# Fitting a helical minibinder to DsrE

How can a small protein grip a surface that mixes oily side chains with polar and charged ones? It must shield the nonpolar groups from water without leaving buried polar groups unpaired. That was the problem posed by a site on the sulfur reduction protein DsrE from Rubrivivax rivuli.

Target sequence: MDMGGSVIEVCRRRPPKLSAAARKKLACPGRHGDATCATKPLPPPPETSMHKVALVIYSQLEGSGRSAIYRQMMFAQELQRAGDDVCIVFDGAGSVAAAALADPGNPLHPLFESVRAQVRGVCRYCAKSYGVLEAIEAAALPLLGDDRGHASLRALLNEGRQIVTV

Starting binder, 70 residues: GEEEEREYRRLVRERIEEMRRLGMSREEIRELRFFAGAFREQPSAEMAKELVELLYRMMLREHRARKAAQ

Modelled complex:
């Protein structure tokens, strides 16, 4: 089983063997002193951007989907602690996961409650199609239908969000 | 404390031994171990134990449903 790799890659791209001073020069590539841009200076880059993220959950709470959804809820907590802007959308079969998480008897219910304020909603069409609409309504989770009865994913992009799916 | 941690480890080991006896998969056992670790974040050992038991029962039900469909 590949654990994601290696993820990627520990920056095996080694940093150059250069000194820290040389790295500072590399970190500012490109514009310094070159410029014929004197007439309109660029603003300084933001030091750190606040992340805006939408976590869109398609998986059900079973098998590999169980740990995947757990990790997404942990990620939502991580983003909240950092002061980032996160929302959670349950779409497709993920509407079934939303109903399961809302059940106080579910072992992941406490974690779900800790991020519930960040739940933007559940796709209405999908909740109905998967037979969980009444459960979602009883749990008082928002329902989304602005894309012809489905949750609009494009609305998330319009808000400037990165979209992460699981 | 240490006594509660030993009891928790014992519970988890007992459930894993049961899963093996019932023929549940290595993947299912790994899943229980994963969540047993995650549930240590609960405020009390009693809550963590309860969550392990709930998860075990859900996984057992899923296992039995798959076998009945064969």
């Amino acid at each position: 089983m590949d654990m994601g790799g290696s993820v990627i890659e520990v920056c095996r791209r080694r940093p150059p063997k250069l000194s820290a001073a040389a790295r500072k020069k590399l970190a500012c590539p490109g514009r310094h002193g070159d410029a014929t841009c004197a007439t309109k200076p660029l603003p300084p880059p933001p030091e750190t951007s606040m992340h805006k993220v939408a976590l869109v959950i398609y998986s059900q709470l079973e098998g590999s989907g169980r740990s995947a959804i757990y990790r997404q809820m942990m990620f939502a907590q991580e983003l909240q602690r950092a002061g980032d802007d996160v929302c959670i959308v349950f779409d497709g079969a993920g509407s079934v996961a939303a109903a399961a998480l809302a059940d106080p008897g579910n072992p992941l219910h406490p974690l779900f409650e800790s991020v519930r304020a960040q739940v933007r909603g559940v796709c209405r069409y999908c909740a109905k199609s998967y037979g969980v609409l009444e459960a979602i309504e009883a749990a008082a989770l928002p329902l989304l239908g602005d894309d012809r009865g489905h949750a609009s994913l494009r609305a998330l992009l319009n808000e400037g969000r990165q979209i992460v799916t699981v | 404390g240490e006594e509660e941690e030993r009891e928790y480890r014992r519970l988890v080991r007992e459930r894993i031994e049961e899963m093996r006896r019932l023929g549940m998969s290595r993947e299912e056992i790994r899943e229980l171990r994963f969540f047993a670790g995650a549930f240590r974040e609960q405020p009390s050992a009693e809550m963590a134990k309860e969550l392990v038991e709930l998860l075990y029962r859900m996984m057992l039900r899923e296992h039995r449903a798959r076998k009945a469909a064969q």

The target's helices supplied R66, S67, Y70, M74, Q77, L108, P110 and L111, while its loops added L61, G63 and the stretch from P104 to P107. Each mutation was made on the running best, initially the starting binder. All structures and binding effects here were computed, and experiments might show otherwise.

## 1. F35M

In the F35M mutant, the predicted interaction with the target was weakened. A flexible thioether replaced an aromatic ring in the binder's second helix. Neither this mutant nor the starting binder could be placed reliably on the target, so no particular contact could be blamed.

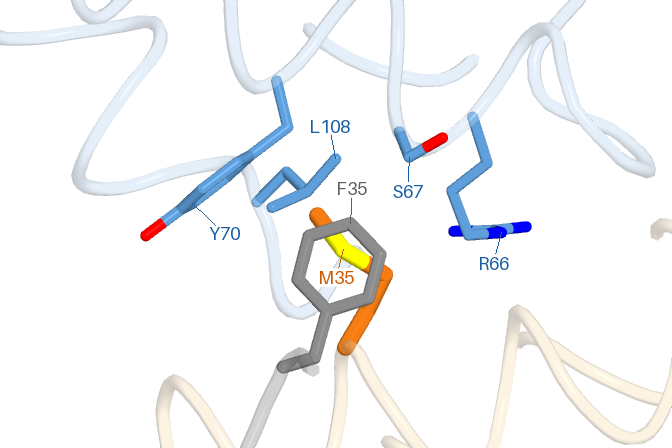
F35M near target R66, S67, Y70 and L108, with the old side chain gray, the new one orange and target residues blue. These views use one predicted model apiece and draw its polar contacts as dashes; only those that persist from model to model count as bonds in the text.

## 2. F35L

For the binder carrying F35L, modelled association was disfavored relative to the running best. Leucine is hydrophobic and suits helices, but lacks phenylalanine's broad, flat face. With the binding geometry still uncertain, it was unclear whether that difference mattered.

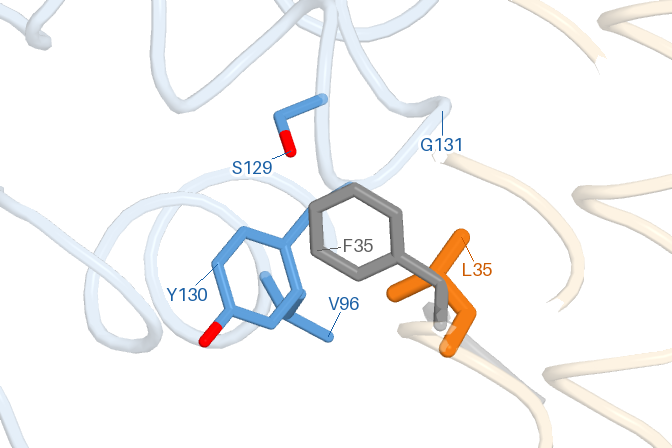
F35L with target V96, S129, Y130 and G131, the old binder overlaid on the new pose.

## 3. E31Y

E31Y left the design a weaker binder in the prediction. The mutation removed a negative charge from the second helix and installed a bulky phenol. No dependable pose emerged to explain the decline.

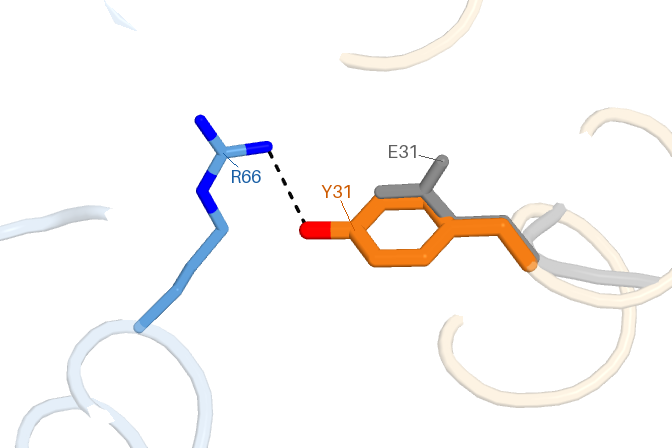
E31Y with target R66, the old binder overlaid on the new pose.

## 4. F39E

With F39E, the computed interaction was weakened. Here the second helix traded an aromatic ring for a carboxylate, which is costly to remove from water. That cost may have contributed, although the complex was too poorly defined to tell.

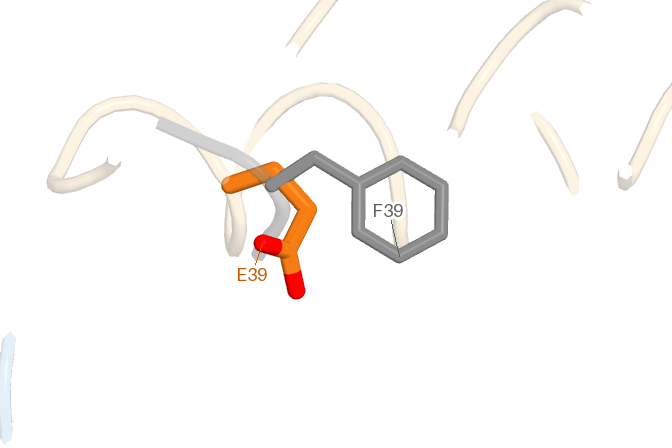
F39E, the old binder overlaid on the new pose, with no target residue close enough to draw.

## 5. F35E

Predicted association was disfavored for the binder carrying F35E. Unlike methionine and leucine, glutamate brought a charge to this position. Since those neutral residues had also lost ground, charge alone was an insufficient explanation, and the binder's placement remained unresolved.

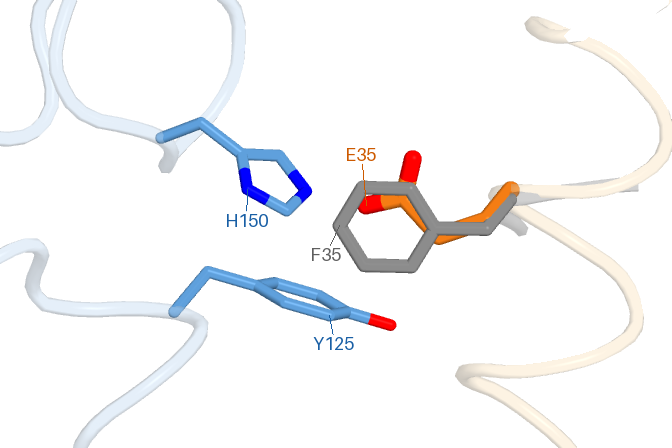
F35E with target Y125 and H150, the old binder overlaid on the new pose.

## 6. F35P

F35P was expected to make a weaker binder. Proline lacks the backbone amide hydrogen that helices use for hydrogen bonding, so it may have disturbed the second helix. This was an inference from general chemistry, with no trustworthy contacts behind it.

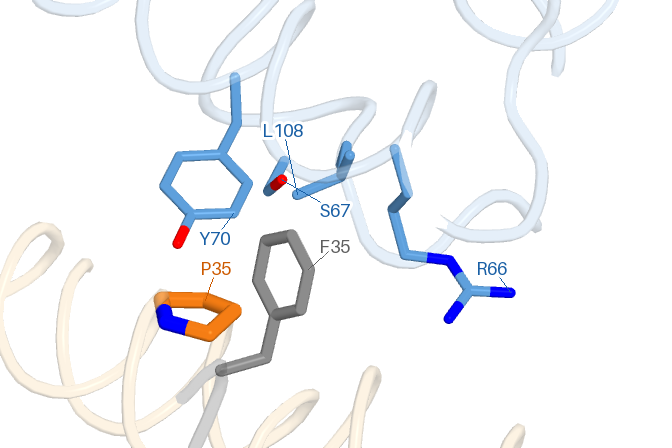
F35P beside target R66, S67, Y70 and L108.

## 7. F35W

In the F35W mutant, the modelled interaction was weakened. Tryptophan kept the aromatic character but enlarged it, again without a settled pose. Every replacement had fared worse than phenylalanine, suggesting that its particular size and shape mattered. The starting binder remained the running best.

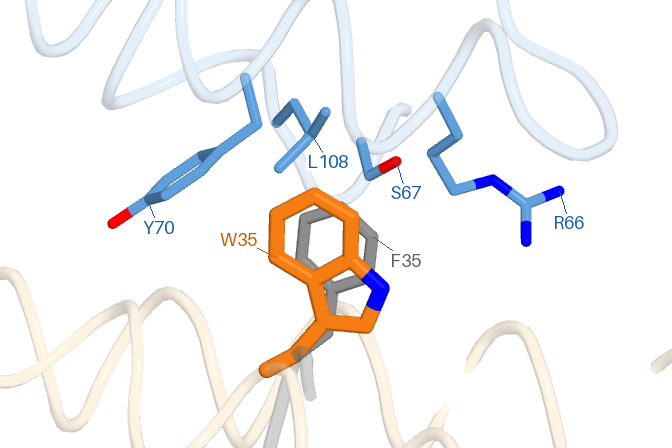
F35W beside target R66, S67, Y70 and L108.

## 8. E62Q

For the binder carrying E62Q, predicted association was on par with the running best. This mutant did adopt a credible pose, in which Q62, on the third helix, hydrogen-bonded to target R66 and the backbone of target L61. Glutamine's amide can both donate and accept hydrogen bonds, which suited those partners. A clearer pose brought no clear advantage, however, and the mutation was not kept.

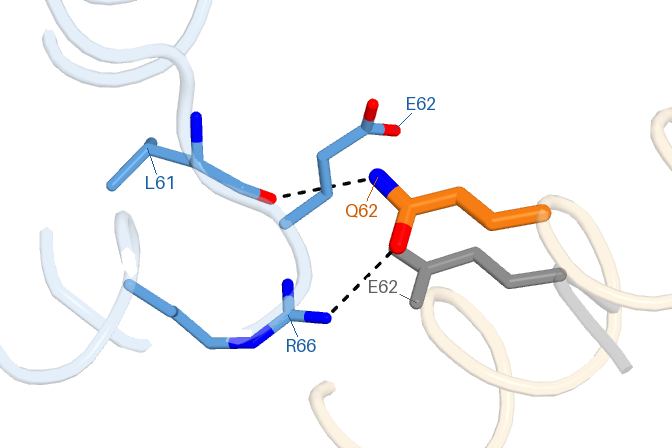
Binder mutation E62Q beside the target's L61, E62 and R66.

## 9. L54F

L54F left a weaker predicted binder. A larger, flatter hydrophobic side chain replaced leucine in the third helix. Neither version docked convincingly, so contacts could not account for the result.

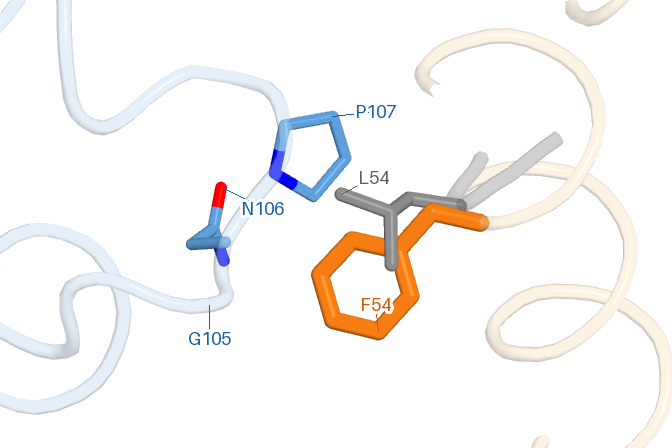
L54F beside target G105, N106 and P107.

## 10. P43F

In the P43F mutant, the predicted interaction was greatly strengthened. Whereas the starting binder had no reliable placement, this one settled with F43, in the loop between its second and third helices, resting against target P110.

Aromatic faces pair well with proline rings, so the new side chain plausibly supplied a nonpolar anchor. Removing the binder's own proline may also have freed the loop to adjust, and this mutant could not separate the two effects. P43F was carried forward as the running best.

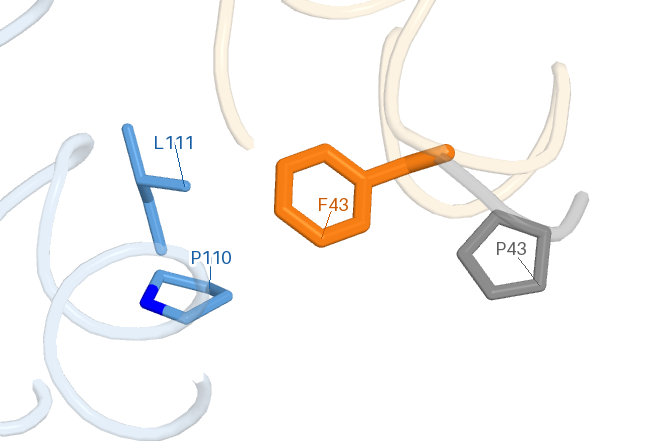
P43F with target P110 and L111, the old binder overlaid on the new pose.

## 11. A38G

For the binder carrying A38G, computed association was favored over the running best. In the second helix, A38 had pressed against target Y70, whereas G38 only grazed it. Binder E31 also stopped packing against target R66.

These losses did not explain the gain, especially as glycine usually destabilizes helices. Perhaps removing the methyl group gave the tyrosine ring more room. A38G joined P43F in the running best.

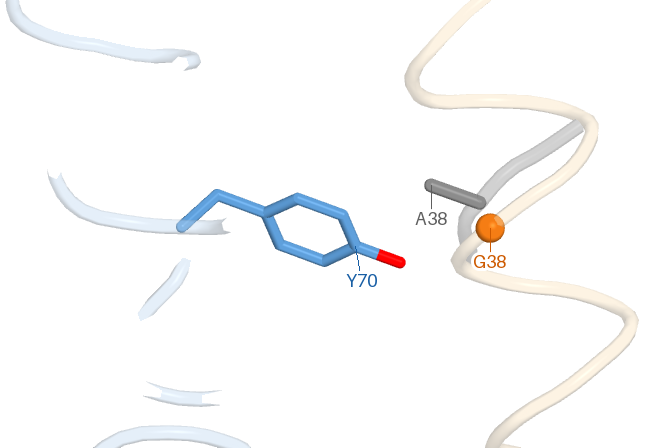
A38G beside target Y70.

## 12. E62V

E62V left the design a weaker binder, as modelled. Binder E62 had formed a salt bridge with target R66 while lying near the target's own E62, a like charge. Valine relieved that repulsion but made no lasting target contact.

Elsewhere, binder E31 regained its packing against target R66, and the backbone of binder G38 hydrogen-bonded to target Y70, evidently without compensating. Since glutamine had been tolerated in the starting binder, position 62 seemed to need a polar partner for the arginine, though not necessarily a charged one. Glutamate stayed.

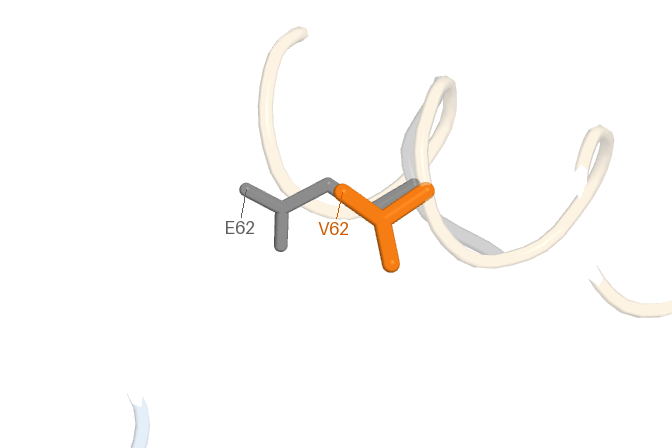
E62V, the old binder overlaid on the new pose, with no target residue close enough to draw.

## 13. L51M

In the L51M mutant, the computed interaction was strengthened. On the third helix, L51 had touched target P107 and P110, while M51 touched only P110. Binder F39 also lost contact with P107. In exchange, binder Q42 gained a hydrogen bond to target Y70, binder M47 met target P110, and binder L54 reached target G105.

Methionine's unbranched, flexible chain may have let its neighbors settle more comfortably, spreading the benefit across the interface. L51M was carried forward with P43F and A38G.

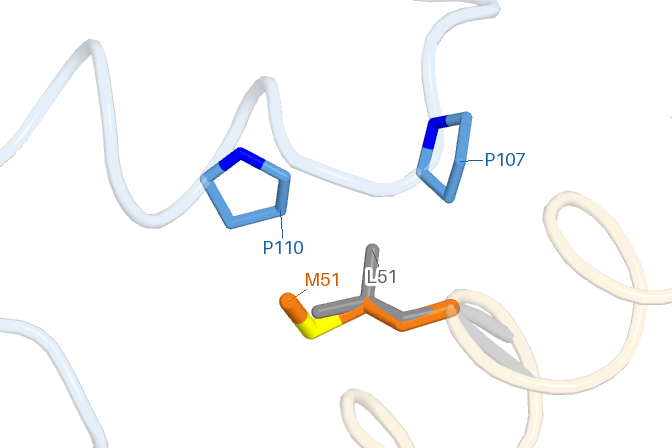
L51M with target P107 and P110, the old binder overlaid on the new pose.

## 14. F39M

For the binder carrying F39M, predicted association was strongly disfavored relative to the running best. Binder F39 had lain against target L108, but M39 met target Y70 and L111 instead, and the pose shifted. Binder F35 lost target R66 and S67 while gaining P107, and binder Q42 lost its hydrogen bond to Y70. Binder F34 and M58 picked up target R71 and R66, respectively.

The new contacts did not rescue the mutant. Together with F39E, this suggested that the rigid ring provided a fit that neither a flexible nor a charged chain could reproduce.

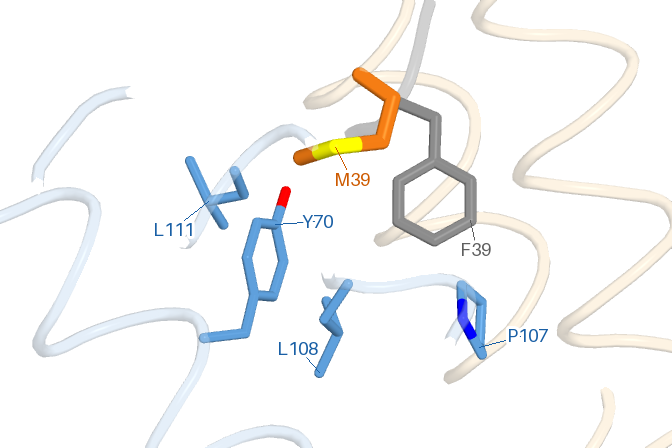
F39M beside target Y70, P107, L108 and L111.

## 15. E31I

E31I was predicted to leave a far weaker binder. Binder E31 had formed a salt bridge with target R66; isoleucine found no persistent partner, and the binder moved on the target. The charge pair probably helped orient the second helix. Tyrosine, also uncharged, had fared poorly here in the starting binder, consistent with that reading. The mutation was discarded.

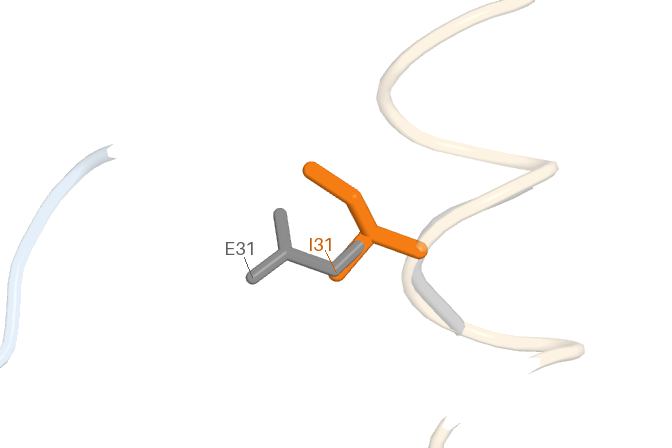
E31I, the old binder overlaid on the new pose, with no target residue close enough to draw.

## 16. Q42R

In the Q42R mutant, the modelled interaction was weakened. At the end of the second helix, Q42 had hydrogen-bonded to target Y70 and Q77. Arginine kept a bond to Q77 and leaned on target M74, but lost the Y70 bond and brought positive charge near target R81. Repulsion and the missing bond probably outweighed the added packing, which included binder F39 against Y70. Glutamine was retained.

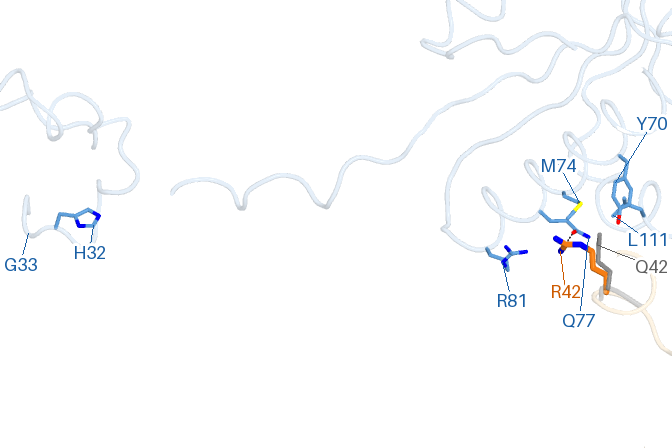
Q42R among target residues including Y70, M74, Q77 and R81.

## The resulting design

The overall best combined P43F, A38G and L51M. Its predicted binding was far better than the starting binder's, and its interface was modelled with confidence.

Final sequence: GEEEEREYRRLVRERIEEMRRLGMSREEIRELRFFAGGFREQFSAEMAKEMVELLYRMMLREHRARKAAQ

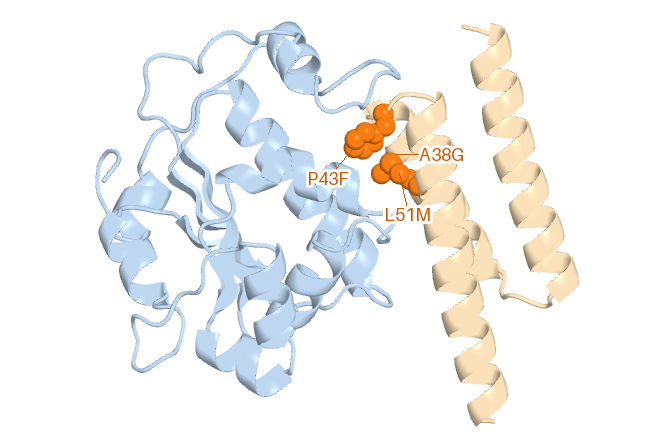
The whole final complex, with the target pale blue, the binder pale orange and side chains that differ from the start as orange spheres.

## What this target wants from a binder

The predictions favored nonpolar cover for the target's prolines. Binder F43, the source of the largest gain, lay against target P110 and L111, with binder M47 and M51 also meeting P110. Binder L54, L55 and M58 covered target P107. Along the second helix, aromatic F34, F35 and F39 together covered target R66, S67, Y70 and L108, while glycine was preferred to alanine at binder position 38. The roles of binder F34, M47, L55 and M58 rested on modelled contacts alone, since they were never mutated.

Around that core, the predictions favored matched polar partners: glutamate at binder position 31 and a polar side chain at 62 for target R66, and neutral glutamine at 42 for target Y70 and Q77. They argued against replacing the binder's phenylalanines at 35 or 39, putting hydrophobic residues at 31 or 62, or bringing positive charge near target R81. Phenylalanine at binder position 54 was also disfavored, though it was tried only in the starting design.